# Shaping a minibinder for DNA polymerase III subunit chi

The starting design is a helical minibinder of 68 residues, set against DNA polymerase III subunit chi from Syntrophobacteraceae.

Target: METQMLFVETTAQEQRRDLCRWVERFVDEGRRVFVWTGSTMSAQQLDGLLWSFSKQSFVPHRIVADPADGESAPEPVLIGWVLPSHGRLHVLVCDETPDLAAAPPCDVIVHFVPMDDPLKREGSRRLWTAAKEMGYAVRHVPKEPASSSANATRRVPSP

Starting binder: QREERLKEFEEFLKENGISDEVISLLKEFAETNNFYLKKKAWEKMTEKEYEVMARKRKEFRGFLRLLQ

Folding the sequences together gives this model.
């Protein structure tokens, strides 16, 4: 199966709130989401933010230290710093730049590009090239206007 | 009317088999905006309650928006 990789424009300040909104959209579409981050501290920060980023949101989630413990979890969203070594993910949402060689098979990978950070933009360009060489279908997603939250069922990355 | 909407929210939850303990936490969350109550309510849900809330997600979020 062909992996779709989304390169989502954001800013450094808004990245984690944009991450929460994208996670919510996938959950609204009935998808299971794995949120990957680089550390236990970052996972705890994302855990708290997913509960608090919007009063009307309800995004059930759980931190998993061992990805195997998440396979039977009822929550549609798992947060971890260790990628599963077996099986397939539906949606992988990356808080930090992923190592594509370590990523398990996924239907969708989401990478955030802070447009106000030239070094991270440069890194994202290299990641784009690497993703294409691995056979991923890469998509660029411009930053959405603030009023787009009502479009949870719309597929944004269509070219 | 907020009190009427809160009663409707409670009725929605009861009709879908959500326990009184979870309903109490969600009502207090709606009244206080204490986000830890939302988390605690989720932690108290049984597997059946999780499944119902996943299927009724849009309705649930609609009530929270009205209680804002």
């Amino acid at each position: 199966m062909e992996t779709q990789m989304l390169f989502v424009e954001t800013t450094a300040q808004e990245q984690r709130r944009d991450l929460c909104r994208w996670v919510e959209r996938f959950v609204d579409e009935g998808r299971r989401v794995f949120v990957w981050t680089g550390s236990t501290m970052s996972a705890q920060q994302l855990d708290g933010l997913l509960w608090s980023f919007s009063k009307q949101s309800f995004v059930p989630h759980r931190i998993v230290a061992d990805p195997a413990d998440g396979e039977s979890a009822p929550e549609p969203v798992l947060i971890g710093w260790v990628l599963p070594s077996h099986g397939r993910l539906h949606v992988l949402v990356c808080d930090e730049t992923p190592d594509l060689a370590a990523a398990p098979p996924c239907d969708v990978i989401v990478h955030f590009v802070p447009m106000d950070d030239p070094l991270k933009r440069e890194g994202s360009r290299r990641l784009w090239t690497a993703a294409k060489e691995m056979g991923y279908a890469v998509r660029h997603v411009p930053k959405e206007p603030a009023s787009s939250s009502a479009n949870a069922t719309r597929r944004v990355p269509s070219p | 009317q907020r009190e009427e909407r809160l009663k409707e929210f409670e009725e929605f939850l009861k009709e879908n088999g959500i326990s009184d303990e979870v309903i109490s936490l969600l009502k207090e969350f709606a009244e206080t905006n204490n986000f830890y109550l939302k988390k605690k309510a989720w932690e108290k849900m049984t597997e059946k309650e999780y499944e119902v809330m996943a299927r009724k997600r849009k309705e649930f979020r609609g009530f929270l928006r009205l209680l804002q």

All structures and binding outcomes here come from computation, not experiment.

Binder helix 3 lies against target Trp51, with its Lys38 hydrogen bonding to the target backbone. Helix 4 runs past target Pro74, Phe58 and Gln56, while its Arg57 and Arg61 form salt bridges with an acidic patch, target Glu24 and Asp28.

Each candidate changes the template, the best design so far, and is compared with it. All changes are in the binder.

## Helices 3 and 4 along the target loops

What does A54M/R65K do to the starting design?

Prediction: It binds more tightly and becomes the template. Binder Ala54, in helix 4, has no stable contact, whereas the longer Met54 reaches target Phe58, Pro60 and Pro76. Lys65 only grazes target Gln56, as the arginine does. Covering that nonpolar patch is the likelier source of the gain, though neither change is tested alone.

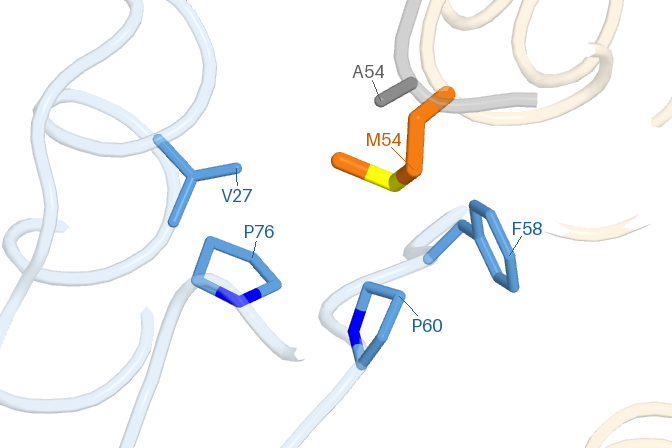
A54M near target Val27, Phe58, Pro60 and Pro76, with the old side chain gray, the new one orange and target residues blue. The close-ups each come from a single predicted structure, whose polar contacts are dashed; a bond that most other predictions lack is treated as absent in the text.

How does F29D/K38Y fare?

Prediction: Binding is much weaker, with no reliable pose. In the template, binder Phe29 rests on target Lys55, and Lys38 hydrogen bonds to the backbone of target Trp51, Ser54 and Ser57. Lysine's amino group suits a cluster of carbonyl oxygens, and tyrosine probably cannot stand in for it.

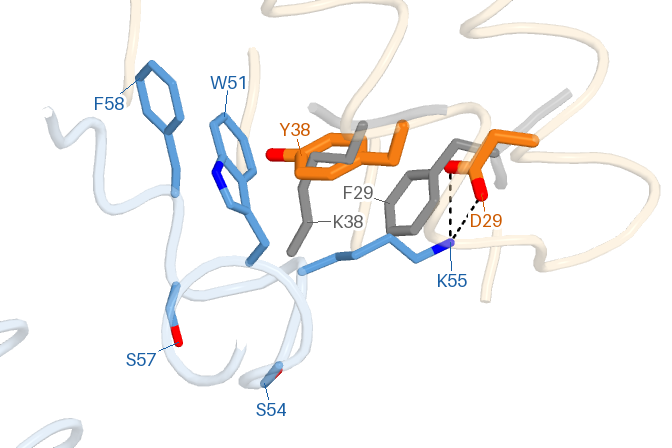
K38Y and F29D beside target Trp51, Ser54, Lys55, Ser57 and Phe58.

What follows from R57E/F60M/L64I, all in helix 4?

Prediction: The candidate binds far more weakly, and its placement is uncertain. Binder Arg57 pairs with target Glu24 and Asp28 in the template, so a glutamate there may be repelled. Binder Phe60 and Leu64, which lie on target Phe58 and Gln56, change too and could share the blame.

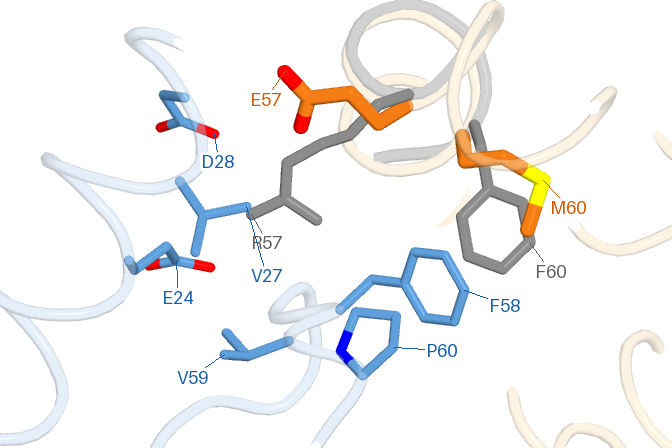
R57E and F60M laid onto the template's pose, near target Glu24, Val27, Asp28, Phe58, Val59 and Pro60.

What happens with W42H/Y50F/Q68N?

Prediction: Binding strengthens greatly, and this becomes the template. Binder His42, like the tryptophan, touches target Trp51 and Glu75, but it trades Pro60 for Phe58 and adds a hydrogen bond to Glu75. Binder Phe50 gives up tyrosine's hydrogen bond to the target Pro74 backbone, yet packs against Pro60, Pro74 and Glu75. At the binder's tail, Asn68 bonds to the backbone of target Lys55, where Gln68 only brushes Gln56. Any of the three could contribute.

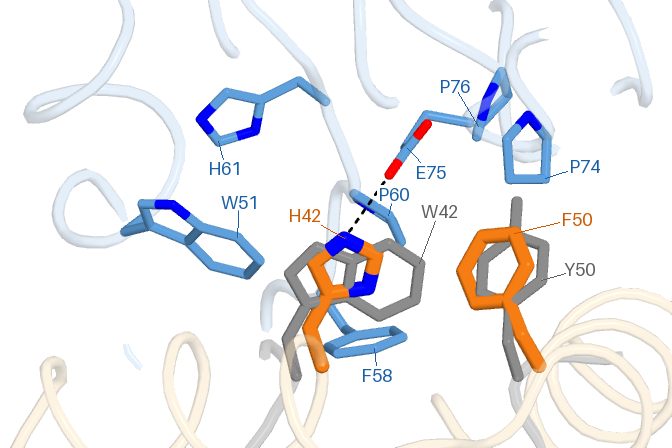
W42H and Y50F among target Trp51, Phe58, Pro60, His61, Pro74, Glu75 and Pro76.

## Around target Phe58 and Asp28

Where does F29T/R57F/L64I lead?

Prediction: Binding is about the same, so the template stays. Binder Phe57 loses arginine's salt bridge to target Asp28 and hydrogen bond to the Phe58 backbone, but covers Val27 and Pro60. Binder Ile64 adds contact with target Phe58, and Thr29 drops a faint one with Lys55. Nonpolar packing may offset the lost polar bonds.

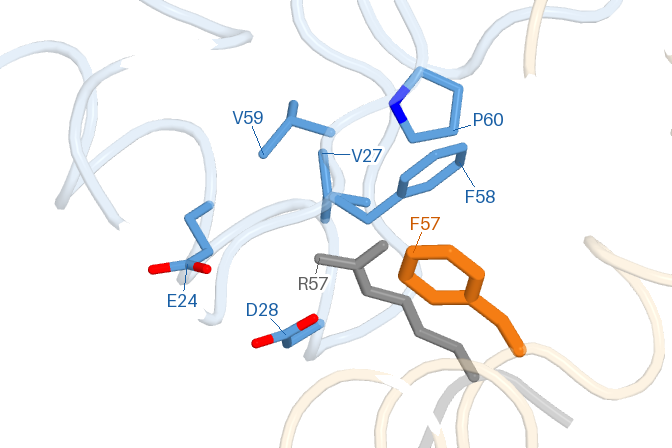
R57F near target Glu24, Val27, Asp28, Phe58, Val59 and Pro60.

How does N33D/H42I/F60V compare?

Prediction: It binds much more weakly. Binder Asp33 gains a salt bridge to target Lys55, but Ile42 cannot hydrogen bond to target Glu75 as histidine does. Binder Val60 still meets target Phe58, with a smaller side chain. The losses at 42 and 60 plausibly outweigh the new charge pair.

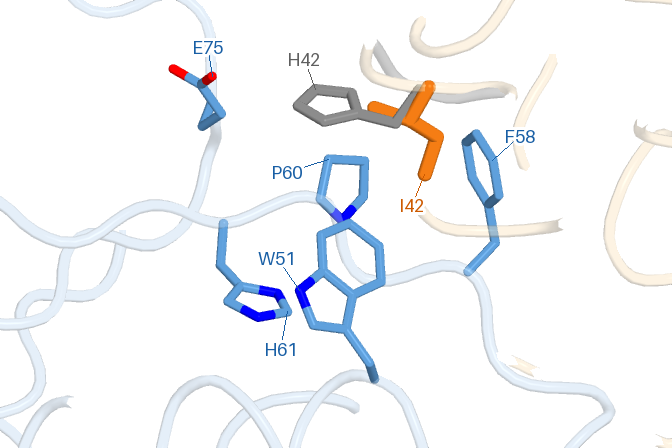
H42I beside target Trp51, Phe58, Pro60, His61 and Glu75.

What is the effect of K39E/M45F/R57H?

Prediction: These changes weaken binding sharply. Binder His57 replaces the salt bridge to target Asp28 with a hydrogen bond and no longer bonds to the Phe58 backbone. Binder Glu39 and Phe45 keep their predecessors' contacts with target Trp51 and Phe58. Glu39 does bring negative charge near target Asp47, which may also hurt.

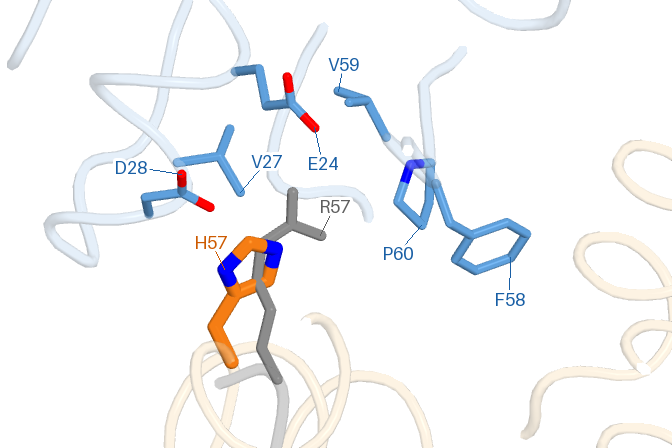
R57H with target Glu24, Val27, Asp28, Phe58, Val59 and Pro60.

## The stretch from target Trp51 to Gln56

What comes of N33R/F35E?

Prediction: Binding is far weaker, and the pose shifts. Binder position 33 leaves target Lys55, its arginine bonding instead to the backbone of Trp51 and Ser57. Binder Glu35 loses phenylalanine's packing on target Trp51 and Ser52. Arg33 may compete for backbone groups that binder Lys38 uses in the template.

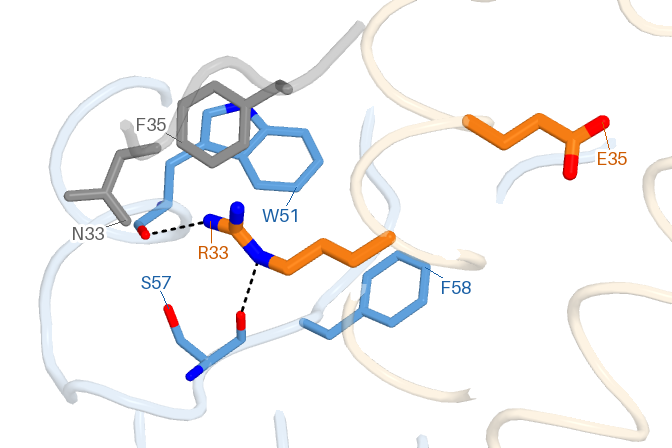
F35E and N33R, with the old binder laid onto the new pose, near target Trp51, Ser57 and Phe58.

And N33E/N68Q?

Prediction: Binding is essentially unchanged, and the template is kept. Binder Glu33 adds a salt bridge to target Lys55, while Gln68 packs against Lys55 and Gln56 without asparagine's backbone hydrogen bond. The effects may cancel, or both may be small.

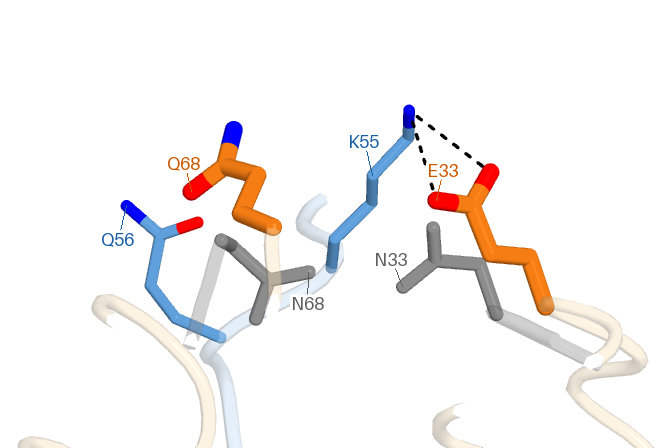
N68Q and N33E beside target Lys55 and Gln56.

## Helix 4 and the acidic patch

What does F29S/M54Y/R57K bring?

Prediction: The candidate binds much more weakly. Binder Lys57 keeps its charge and touches target Val27 and Asp28, but lacks arginine's salt bridge and backbone hydrogen bond. Binder Tyr54 exchanges target Pro60 for Val27, and Ser29 loses a slight touch on Lys55. Positive charge at 57 appears insufficient to hold this combination.

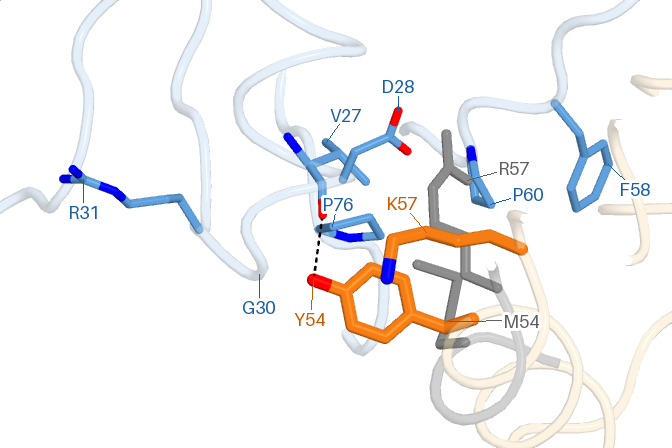
R57K and M54Y near target Val27, Asp28, Gly30, Arg31, Phe58, Pro60 and Pro76.

How does K39Q/R61N/K65H perform?

Prediction: It weakens binding. Binder Asn61 gives up arginine's salt bridges to target Glu24 and Asp28 and only skims the surface. Binder Gln39 and His65 stay on target Trp51 and Gln56, while Lys38 loses a hydrogen bond to target Ser57. Each change removes a positive charge, so the cause is hard to place.

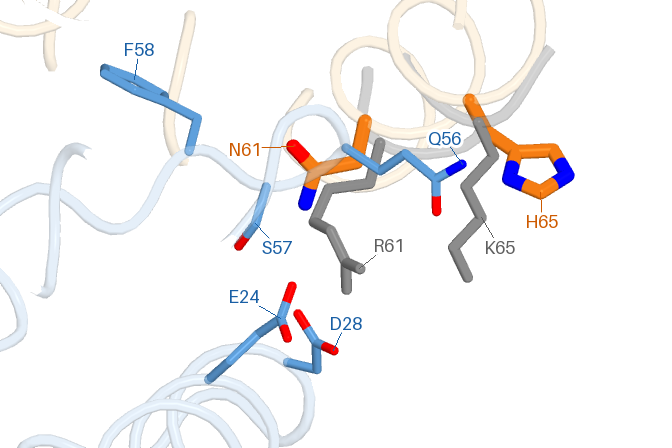
R61N and K65H near target Glu24, Asp28, Gln56, Ser57 and Phe58.

What about F60D/R61H/K65M?

Prediction: Binding weakens greatly. Binder Asp60 no longer meets target Phe58, His61 loses touch with the acidic patch, and Met65 remains on Gln56. Binder Lys38 again loses a bond to target Ser57. Putting a charge where an aromatic ring meets Phe58 is a likely cost.

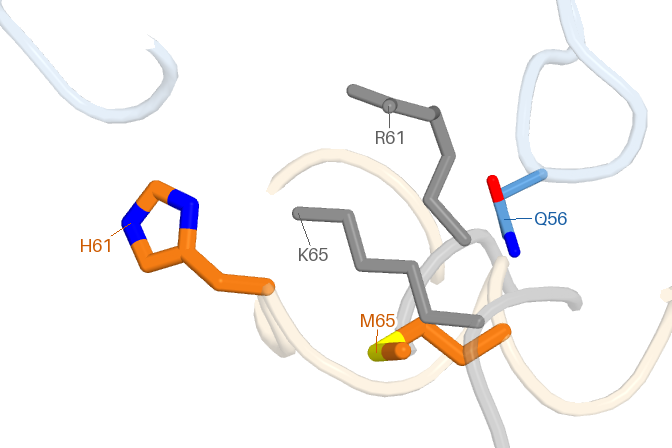
R61H and K65M, with the old binder laid onto the new pose, beside target Gln56.

## The rim of the target's aromatic patch

What results from F35L/H42V/F60L?

Prediction: This candidate binds far more weakly. Binder Leu35 keeps target Ser52 but loses Trp51, Val42 lacks the hydrogen bond to Glu75, and Leu60 stays on Phe58. Binder Lys38 also loses its bond to the target Trp51 backbone. The pattern at 42 and 60 echoes N33D/H42I/F60V, suggesting that aliphatic side chains suit at least one of them poorly.

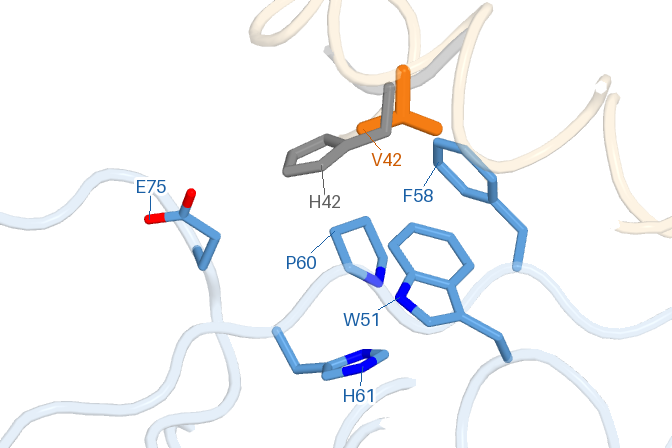
H42V beside target Trp51, Phe58, Pro60, His61 and Glu75.

How does K27V/F35G/R61V turn out?

Prediction: It binds more tightly and becomes the template. Binder position 27 has no stable contact before or after. Binder Gly35 keeps only a trace of phenylalanine's contact with target Trp51, and Val61 leaves the acidic patch to graze Gln56 and Phe58. Elsewhere, binder Lys39 gains a salt bridge to target Asp47, Phe29 settles on Lys55, and Met53 meets Phe58. The changed residues' own contacts do not explain the gain, but Phe35 and Arg61 appear dispensable.

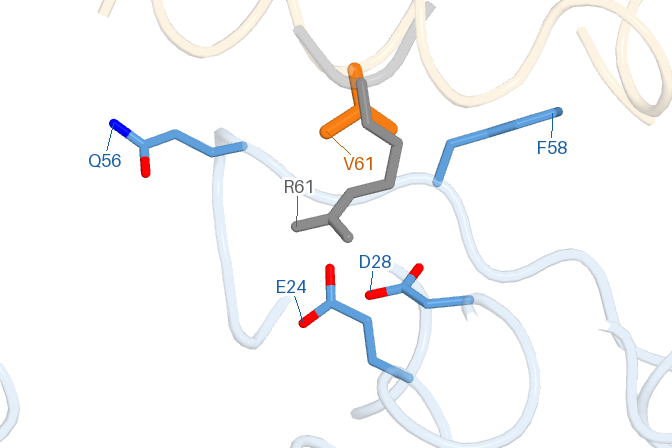
R61V near target Glu24, Asp28, Gln56 and Phe58.

What happens with Q1G/M45F?

Prediction: Binding is much weaker, in a different pose. Binder Met45, in the loop after helix 3, lies on target Phe58, whereas Phe45 ends up at Pro74. Binder Gly1 brushes target Trp51, where Gln1 has no stable contact. Phe45 features in an earlier large loss too, so a rigid ring may fit here less well than flexible methionine.

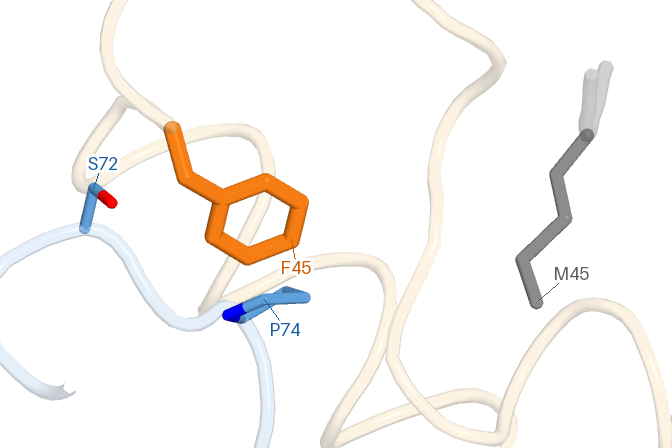
M45F, with the old binder laid onto the new pose, near target Ser72 and Pro74.

What does K38R/M45E/K65V do?

Prediction: It weakens binding severely, leaving no dependable pose. In the template, binder Lys38 bonds to the target backbone, Met45 covers target Phe58, and Lys65 rests on Gln56. Arginine's broad tip may not fit the lysine site, and glutamate is a poor partner for an aromatic face, but the effects cannot be separated.

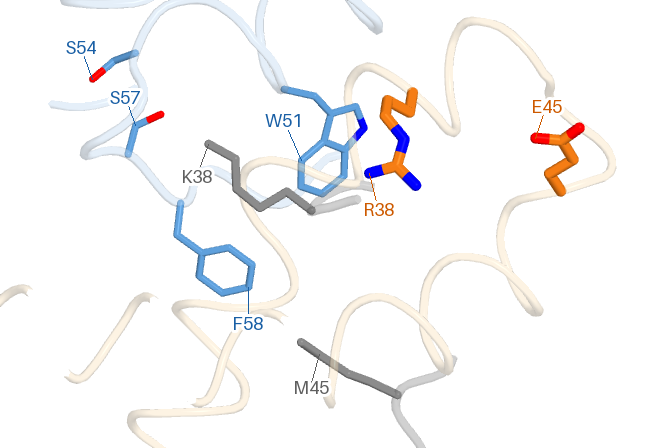
K38R and M45E laid onto the template's pose, near target Trp51, Ser54, Ser57 and Phe58.

## What the target wants from a binder

The best design carries A54M/R65K, W42H/Y50F/Q68N and K27V/F35G/R61V. It is predicted to bind far more tightly than the start, with a confidently modelled interface.

Final binder: QREERLKEFEEFLKENGISDEVISLLVEFAETNNGYLKKKAHEKMTEKEFEVMMRKRKEFVGFLKLLN

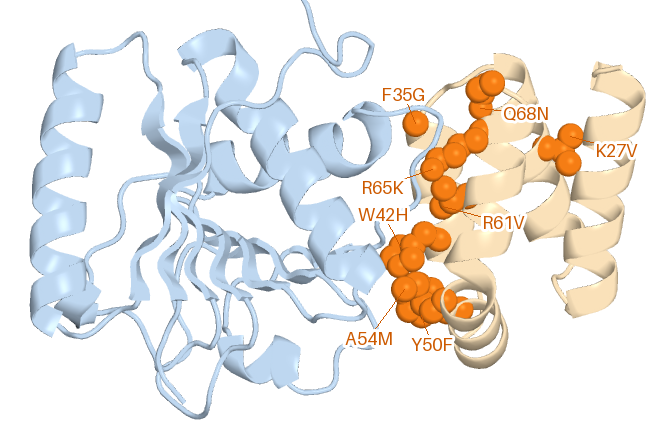
The final complex, with the target pale blue, the binder pale orange and side chains that differ from the start as orange spheres.

Because changes come in groups, preferences at single positions remain inferences. The predictions favor binder Lys38 against the backbone of target Trp51, Ser54 and Ser57, and His42 packing on Trp51 while hydrogen bonding to Glu75. They also favor nonpolar cover: binder Met45, Met53 and Phe60 on target Phe58, with Phe50 and Met54 on the nearby prolines.

Binder Arg57 links target Asp28 to the Phe58 backbone, though phenylalanine is tolerated in one combination. At the edges, binder Lys39 pairs with target Asp47, Phe29, Asn33 and Asn68 meet Lys55, and Leu64 and Lys65 meet Gln56. Binder positions 35 and 61 can be small, and an added salt bridge to target Lys55 brings no evident gain.

The predictions argue against replacing binder Lys38 or Phe60, against isoleucine or valine at 42, against phenylalanine or glutamate at 45, and against glutamate, histidine or lysine at 57.